The binder covers a largely helical surface of a DUF6171 family protein from Bacillaceae. One part is a nonpolar patch of valines and alanines, and another is a helix that begins with glutamates and continues through small and aliphatic residues. The binder is an antibody Fv, and numbering runs sequentially along each chain.

Target: MTCRTCQQKKSFTVEEAAALVADQLALEPVLAEEETVSARLAICSACPSLTADHTCAHCGCFVVFRASLPDKRCPYPDGDRWQRL

Starting Fv: VH: QVQLQESGPGLVKPSETLSLTCTVSGGSTAFNDRSWIRQPPGKGLEWIGYISFIGRTKYNPSLKSRVTISVDTAKNQFSLNLNSVTAADTAVYYCARDGDDDDGGWLLIRSFGVWGQGTPVTVSS VL: DIVMTQSPLSLPVTPGEPASMSCRSSQSLATSDDINFFDWYLQKPGQSPQLLIYLNSKRASGVSDRFSGSGSGTNFTLKISRVEAEDVGVYYCMQHLRGPLTFGPGTKVDIK

In silico complex, binder last:
């Protein structure tokens, strides 16, 4: 028997996450090119550090948000997985 | 499972505006690019354009001056308007969402994993 | 625009035997990590297209392991290890590296 009231759910719905990411991206003066974002997200989709909440385990950011920032690097400990782009 | 369903008039007169709506059920498109694709009778597939999760649009240059894609998040819908239609715009129109059909609406790879069943549109007087 | 071409345009097949078809792109679809922004779709008679293979080598949910994609850059191959009657339809390749997103003309697969 599992106690439902003993576990607090702290995840975002996809709608809440999208709104948060959109709000944060609206503050950015420059976004990465669409092709760059797509390439970065393809790498993240195969990454073992991608969480079920679609954040990177190493920085805690939604991967869509971080991938959209032109000056950001992948925070993977063994090396920037976006560096080869 | 997320499902997409196109709706709109099946017959449109030349020079008028084609308006279609894609209704999303059983899931979300909030983190997705939402696309329209068409297929003229007996021919291949032509990408019309998309609207991204942040509201950016991109259109096929062949249609760019005539096309508008928009989203209504409250109704979980996105729409296509194509102005000044001619017989050449007769086609089956599909809406599509990127990502795998089993990803819960989070995967942002522009592979069309979820399609509507398509709606035929004829442009004729 | 990236132009996609497919060969053959018509592919008669025999159930139980292997089949293959190819797609070429006018520009490389690969990133430096060998990620190819290239998909295969099947449109069965009277149906919407369905995703079969994405990023060249990954099978979409529910797709039989009889389907496999290979190749890279500008040359891609879809293989069916053992053809079944349900495999009849038109197979489209598509690139999503650069806008506008473009499809190939299709390979129509029919039983002989």
């Amino acid at each position: 028997m599992t106690c439902r009231t003993c576990q607090q759910k702290k995840s975002f719905t996809v709608e809440e996450a999208a709104a948060l990411v959109a709000d944060q991206l609206a503050l950015e003066p420059v976004l990465a090119e669409e092709e760059t974002v797509s390439a970065r997200l393809a790498i993240c989709s195969a990454c073992p550090s991608l969480t079920a909440d679609h954040t990177c385990a190493h920085c805690g950011c939604f991967v869509v948000f971080r991938a959209s920032l032109p000056d950001k690097r992948c925070p993977y400990p063994d090396g920037d997985r976006w560096q080869r782009l | 499972q997320v499902q997409l369903q196109e709706s709109g008039p099946g017959l449109v007169k030349p020079s008028e505006t084609l308006s279609l709506t894609c209704t999303v059920s059983g899931g979300s498109t909030a983190f997705n690019d939402r696309s329209w694709i068409r297929q003229p009778p007996g021919k291949g597939l032509e990408w019309i354009g998309y609207i991204s999760f942040i509201g950016r649009t991109k259109y096929n240059p062949s249609l760019k001056s005539r096309v508008t894609i928009s989203v209504d998040t409250a109704k979980n819908q996105f729409s296509l308007n194509l102005n000044s239609v001619t017989a050449a715009d007769t086609a089956v129109y599909y809406c599509a969402r990127d990502g795998d059909d089993d990803d819960g609406g989070w995967l942002l790879i522009r592979s069309f994993g979820v399609w509507g069943q398509g709606t035929p549109v004829t442009v004729s007087s | 625009d990236i132009v996609m071409t497919q060969s053959p345009l018509s592919l008669p097949v025999t159930p139980g035997e292997p089949a293959s078809m190819s797609c070429r792109s006018s520009q490389s679809l690969a990133t430096s990590d060998d990620i190819n922004f290239f998909d295969w779709y099947l449109q069965k008679p009277g149906q919407s297209p369905q995703l079969l293979i994405y990023l060249n080598s990954k099978r979409a949910s529910g797709v039989s392991d009889r389907f496999s994609g290979s190749g890279s850059g500008t040359n891609f191959t879809l293989k069916i290890s053992r053809v079944e009657a349900e495999d009849v339809g038109v197979y489209y390749c598509m690139q999503h590296l650069r806008g506008p997103l473009t499809f190939g003309p299709g390979t129509k697969v029919d039983i002989k």

Every structure and binding outcome here comes from computation, not experiment. Each design is built on the incumbent, the best design so far, and compared with it; substitutions carry forward only when a design takes its place.

The first design is heavy-chain I54T/R110I. The isoleucine rests against target A22, and the arginine forms a salt bridge with target E34. The change decreases predicted affinity. The threonine only grazes target L25, the new isoleucine meets target S38, and heavy-chain R56 leaves target L31. Lost packing and the lost charge pair may both contribute.

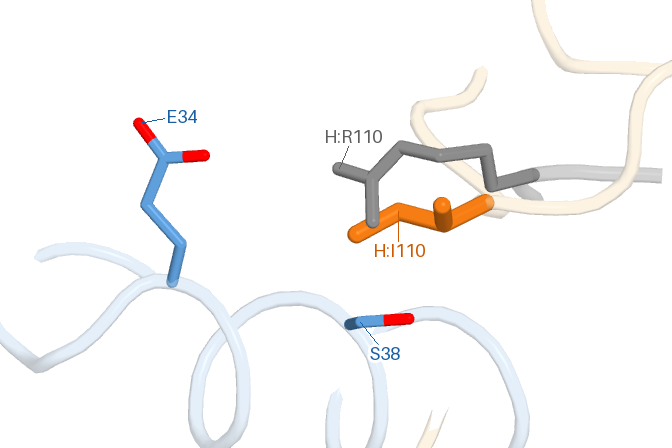
Heavy-chain R110I beside target E34 and S38, with the old side chain gray, the new one orange and target residues blue. In every panel, a dashed line is a polar contact in that particular model; some don't hold up in repeat predictions, and the text doesn't count them.

Heavy-chain F31H/F53Y/D103Y alters two phenylalanines on the nonpolar patch: the first covers target V14, A17, A18, V21 and V64, and the second shares V21 and V64. The aspartate brushes target H54. In the model, this seems to hurt binding severely. The Fv can no longer be placed reliably, possibly because polar groups are costly to bury on that patch.

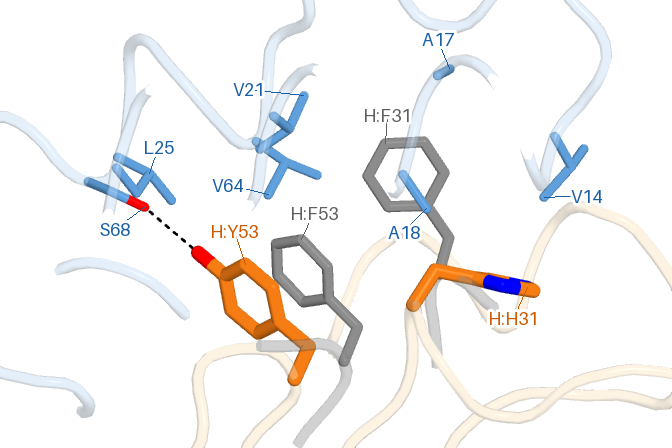
Heavy-chain F31H/F53Y with target V14, A17, A18, V21 and V64.

Heavy-chain F53I comes with light-chain D33K, replacing the ring on target V21 and V64 and an aspartate paired with target R84. The expected effect on affinity is detrimental. The isoleucine only skims the patch, while the lysine lies against target I43 with no salt bridge. A shorter, β-branched side chain may not reach where the ring does.

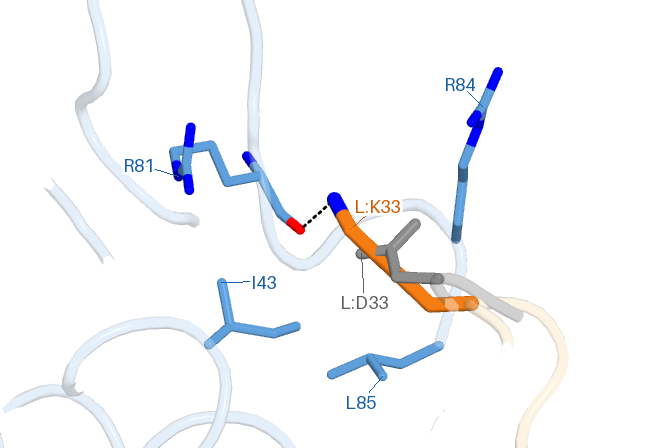
Light-chain D33K with target I43, R81, R84 and L85.

Heavy-chain Y50F/I109M and light-chain D33Y change, respectively, a hydrogen-bond partner of target E34, a contact with target S45 and the salt bridge to target R84. Together they lower modelled affinity. Without its hydroxyl, the heavy-chain ring loses hold of the target, and the methionine hardly reaches S45. The new tyrosine meets target I43 and W82 and hydrogen-bonds to the W82 backbone, apparently without compensating.

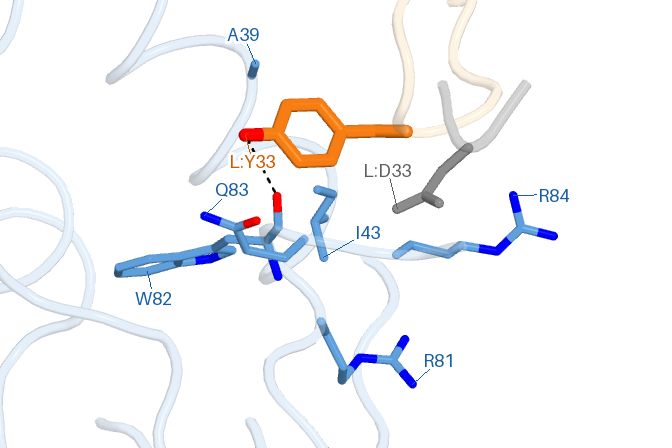
Light-chain D33Y with target I43, W82, R84 and nearby residues.

Heavy-chain F53V/R110F replaces the ring over target V21 and V64 and the arginine paired with target E34. This appears to hurt predicted binding greatly. No dependable binding geometry emerges, so new contacts cannot be read. Disturbing the nonpolar patch and the acidic site at once may be too much.

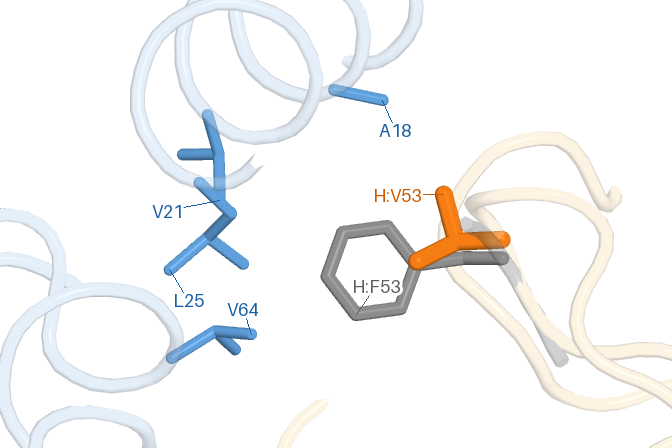
Heavy-chain F53V laid onto the incumbent's pose, with target A18, V21, L25 and V64.

In heavy-chain F53L/L108G with light-chain I35L, the phenylalanine contacts target V21 and V64, the old leucine target L41, and the isoleucine target A42 and I43. Essentially no effect on affinity is expected, and the incumbent stays. Both new heavy-chain residues touch only lightly, and the light-chain leucine keeps target I43. Gains elsewhere may offset the losses: heavy-chain I54 reaches target L25, heavy-chain I109 takes over target L41, and heavy-chain K58 pairs with target E33.

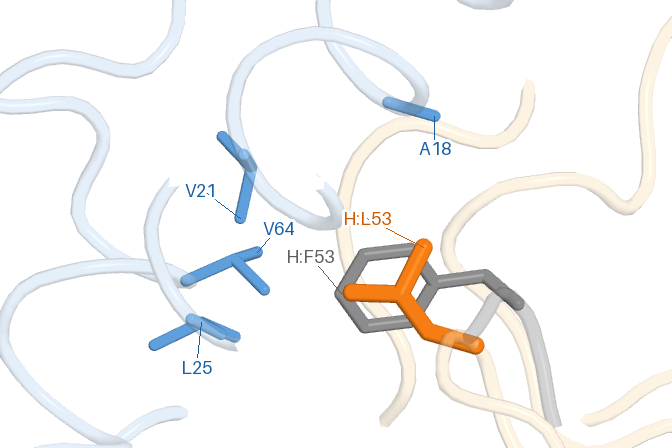
Heavy-chain F53L with target A18, V21, L25 and V64.

Heavy-chain R56I/D103R/W106H changes an arginine lying on target L31, an aspartate near target H54 and a tryptophan spread across target T13, V14, A17 and H54. The combination decreases computed affinity. None of the new residues holds a steady contact. The broad indole surface is plausibly the main loss, although this design does not isolate it.

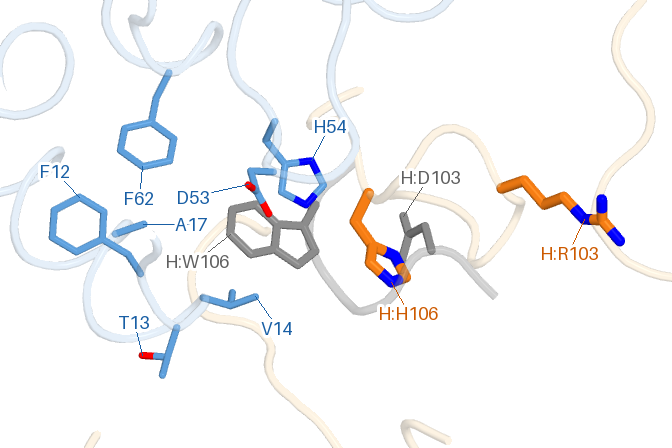
Heavy-chain D103R/W106H with target T13, V14, A17, H54 and F62.

Heavy-chain F53E and light-chain S32D replace the ring on target V21 and V64 and a serine hydrogen-bonded to the backbone of target R84. The pair seems to hurt modelled binding badly, and the placement of the Fv becomes uncertain. A carboxylate on the nonpolar patch would shed water without gaining a partner, which is a likely contributor.

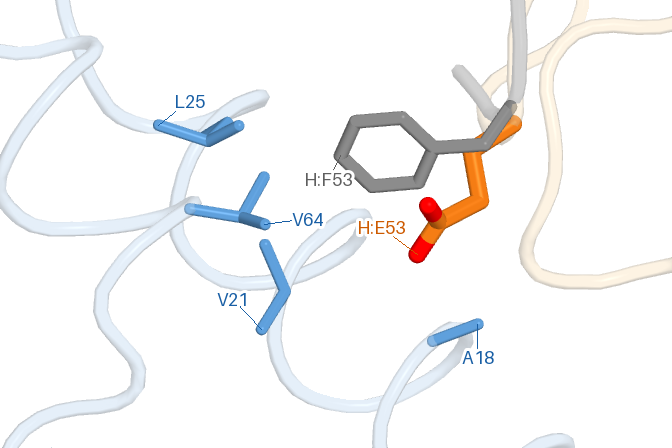
Heavy-chain F53E laid onto the incumbent's pose, with target A18, V21, L25 and V64.

Heavy-chain W106F/R110F with light-chain D33E alters the tryptophan over target T13, V14, A17 and H54, along with salt-bridge partners of target E34 and R84. The predicted effect on affinity is detrimental. Heavy-chain F106 retains only target H54, heavy-chain F110 meets target S38, and the glutamate lies against target I43. Narrower coverage and the missing salt bridges could each play a part.

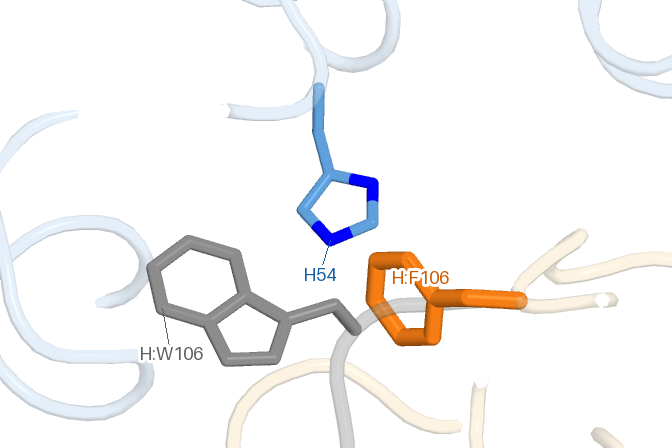
Heavy-chain W106F beside target H54, with the old binder laid onto the new pose.

Heavy-chain S28V/F53K/L107F changes a serine hydrogen-bonded to target E15, the ring on target V21 and V64, and a leucine grazing target S45. It sharply decreases predicted affinity, and the model settles on no trustworthy complex. Valine cannot supply the side-chain hydrogen bond, and a positive charge probably suits the patch no better than a negative one.

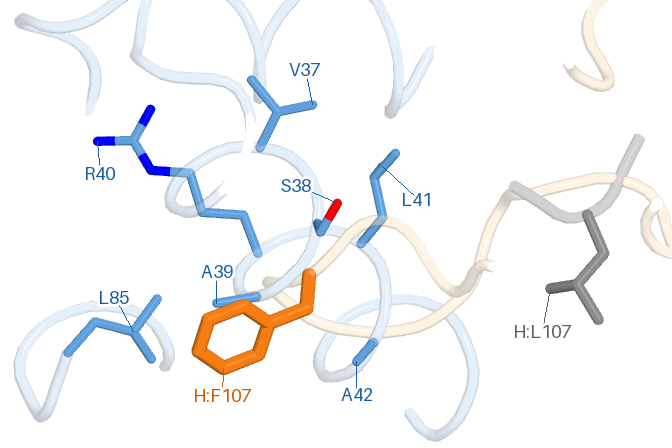
Heavy-chain L107F laid onto the incumbent's pose, with target residues V37 to A42 and L85.

In heavy-chain S28N/F31I/G104F, the serine bonds to target E15, the phenylalanine covers the patch around target A18, and the glycine sits close to target V14. This seems very damaging to computed binding. With no reliable arrangement to inspect, the cause is uncertain; losing the flat ring and crowding the CDR-H3 loop are both plausible.

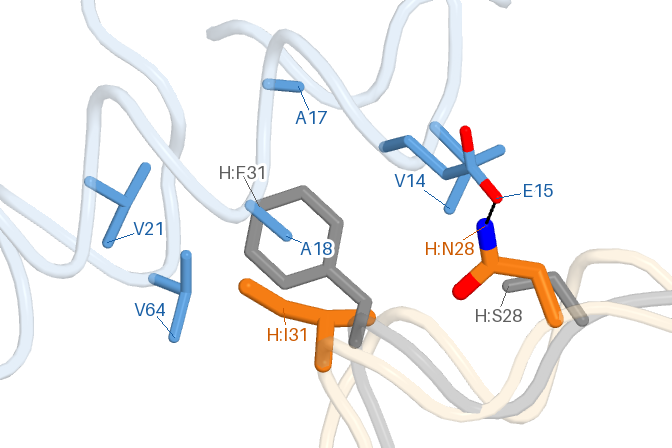
Heavy-chain S28N/F31I with target V14, E15, A17, A18, V21 and V64.

Heavy-chain Y50R joins light-chain D33P/G99F. The tyrosine hydrogen-bonds to target E34, the aspartate pairs with target R84, and the glycine just reaches target E35. The expected effect on affinity is beneficial, and this design becomes the incumbent. Heavy-chain R50 and R56 now both form salt bridges with target E34, and the new phenylalanine brushes target E34 and E35. The proline makes no lasting contact, and light-chain S32 loses its bond to target R84. Better charge pairing at the glutamate may outweigh those losses, though the substitutions are not tested separately.

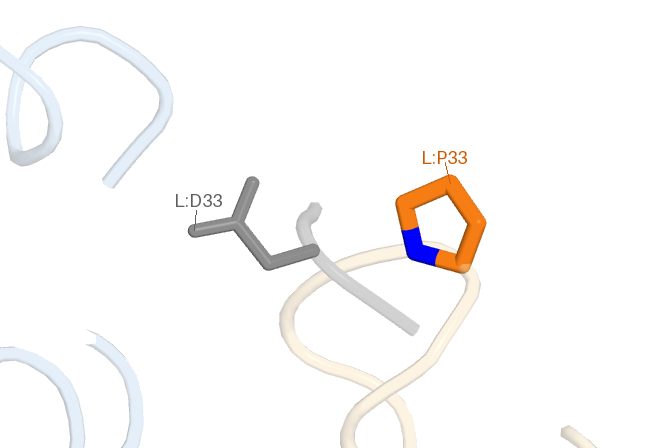
Light-chain D33P, with the old binder laid onto the new pose and no target residue near enough to draw.

Heavy-chain T29I/D101P/R110F changes two residues without steady target contacts and the arginine that now bonds to both target E34 and S38. The change increases predicted affinity, and all three substitutions carry forward. The phenylalanine lies against target S38 and L41, the isoleucine and proline stay off the target, and heavy-chain R56 gains a hydrogen bond to the target A32 backbone. Heavy-chain R110F also appears in two earlier designs that fare worse; it may be affordable here because other arginines now serve target E34. The accompanying substitutions could also help by shaping their loops.

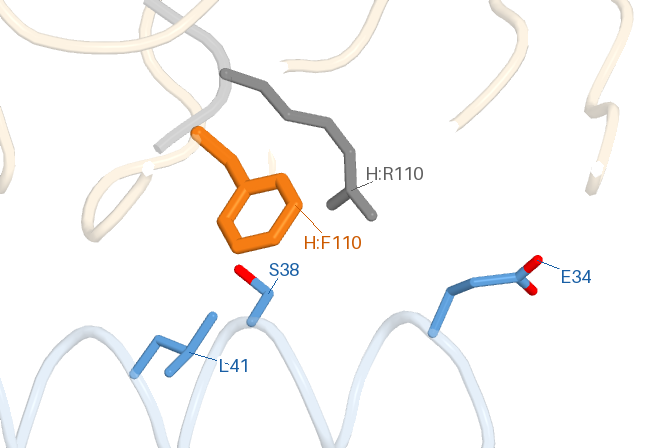
Heavy-chain R110F with target E34, S38 and L41.

Heavy-chain F110Y comes with light-chain S32N/F99I. The heavy-chain ring contacts target S38 and L41, the serine skims target L85, and the light-chain ring now rests on target E35. This seems to hurt binding in the model. The tyrosine trades target L41 for E34, while the asparagine and isoleucine make only glancing contacts. Poorer packing along this helix is a likely explanation.

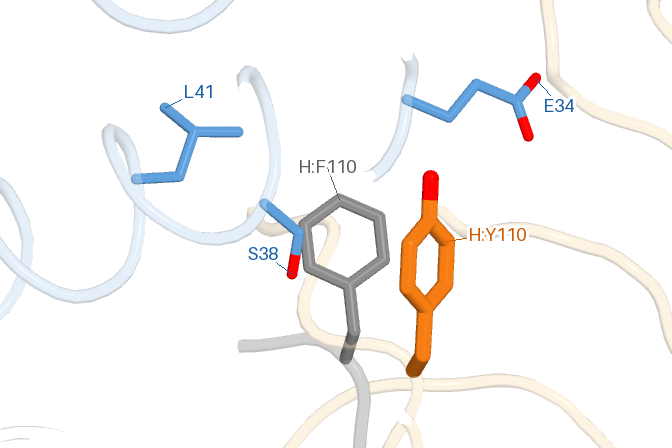
Heavy-chain F110Y with target E34, S38 and L41.

Light-chain T31V/F37L replaces a threonine with no stable contact and a phenylalanine against target A39. The computed effect on affinity is beneficial, making this the incumbent. The valine meets target A39 and I43, and the leucine keeps A39, although light-chain I35 gives up target I43. Exchanging a hydroxyl for a methyl probably suits this nonpolar stretch, but the leucine may contribute too.

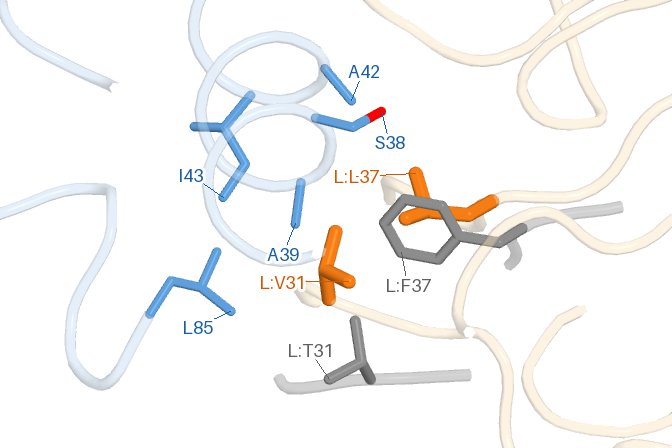
Light-chain T31V/F37L with target S38, A39, A42, I43 and L85.

Heavy-chain R56P/F110T is combined with light-chain F99L. The arginine engages target L31, A32 and E34, the heavy-chain ring target S38, and the light-chain ring target E34 and E35. The change decreases expected affinity. Proline and threonine scarcely reach the target, while the leucine still contacts target E35 and keeps the backbone hydrogen bond to it. A new bond from heavy-chain S52 to target E34 apparently cannot replace the lost salt bridge and packing.

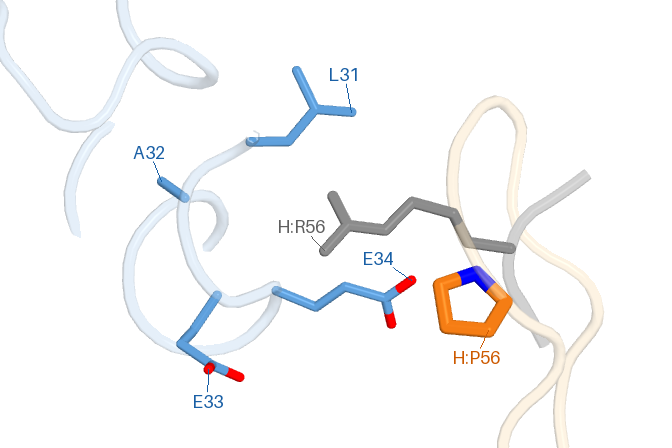
Heavy-chain R56P with target L31, A32, E33 and E34.

Heavy-chain F31V/F53I/I109Y replaces both rings around target A18, V21 and V64, plus an isoleucine grazing target A42. This seems to hurt predicted binding. The valine reaches only target E15 and A18, and the new isoleucine merely brushes A18. The tyrosine gains target V37, S38 and L41, and heavy-chain W106 spreads onto the vacated patch, but these gains appear insufficient to replace the rings.

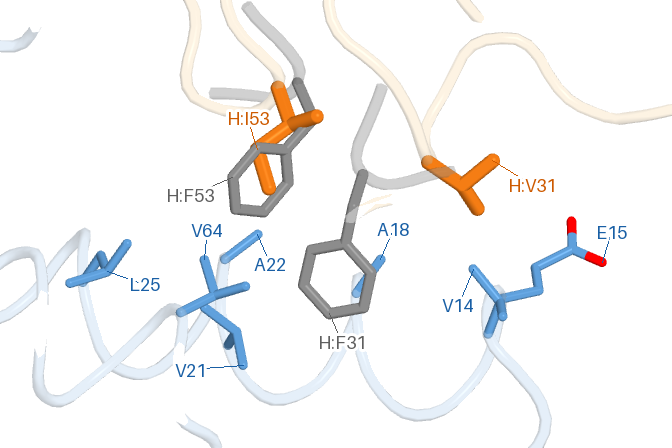
Heavy-chain F31V/F53I with target V14, E15, A18, V21, A22 and V64.

Heavy-chain R56Y/W106Y accompanies light-chain L37F. The arginine holds target L31, A32 and E34, the tryptophan covers target V14, A17, H54 and F62, and the leucine touches target A39. The modelled effect on affinity is strongly detrimental. Heavy-chain Y56 keeps only target L31, heavy-chain Y106 sits on target L50 and H54, and heavy-chain F53 loses target V64. The restored phenylalanine adds target S38 and A42, so the heavy-chain losses seem the likelier cause.

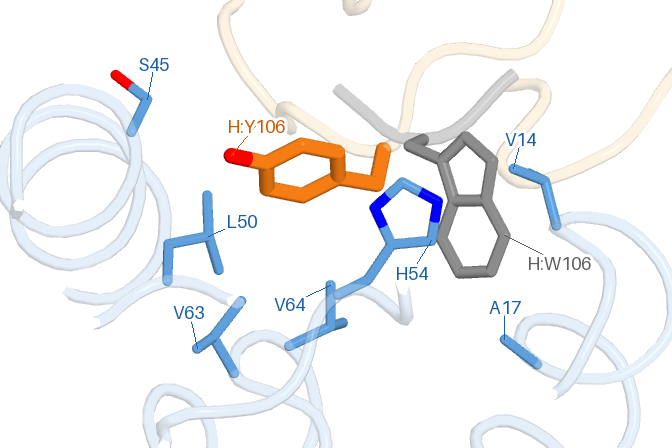
Heavy-chain W106Y with target V14, A17, L50, H54 and V64.

The best design overall carries heavy-chain T29I/Y50R/D101P/R110F and light-chain T31V/D33P/F37L/G99F. It is predicted to bind far better than the starting Fv, with a confidently modelled interface.

Final Fv: VH: QVQLQESGPGLVKPSETLSLTCTVSGGSIAFNDRSWIRQPPGKGLEWIGRISFIGRTKYNPSLKSRVTISVDTAKNQFSLNLNSVTAADTAVYYCARDGDPDDGGWLLIFSFGVWGQGTPVTVSS VL: DIVMTQSPLSLPVTPGEPASMSCRSSQSLAVSPDINLFDWYLQKPGQSPQLLIYLNSKRASGVSDRFSGSGSGTNFTLKISRVEAEDVGVYYCMQHLRFPLTFGPGTKVDIK

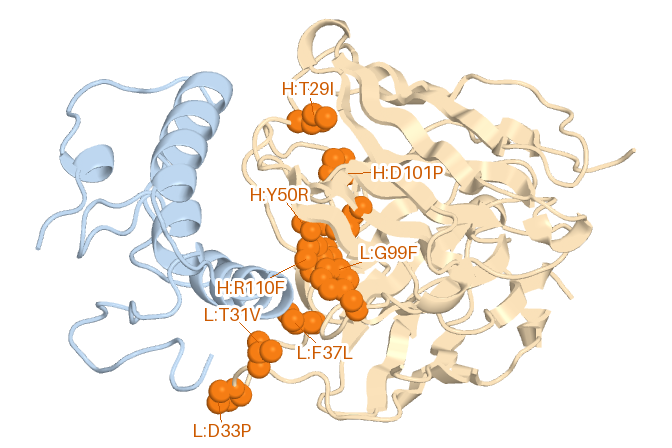
The whole final complex, with the target pale blue, the binder pale orange and side chains that differ from the start as orange spheres.

The predictions favor broad, nonpolar aromatics over target V14, A17, A18, V21 and V64: heavy-chain F31 and F53, with heavy-chain W106 extending to target H54 and F62. At target E34 they favor positive charge, supplied by heavy-chain R50 and R56. With those in place, phenylalanine suits heavy-chain 110, against target S38, and light-chain 99, against target E34 and E35. Aliphatic light-chain V31, I35 and L37 suit target A39, A42 and I43, whereas the salt bridge to target R84 appears dispensable.

The predictions argue against polar, charged or β-branched replacements for heavy-chain F31 and F53, smaller rings at heavy-chain 106, and removing a charged partner of target E34 without supplying another. Leucine at heavy-chain 53 is tolerated in one combination, without gain. Because every design changes several residues, each positional preference remains an inference.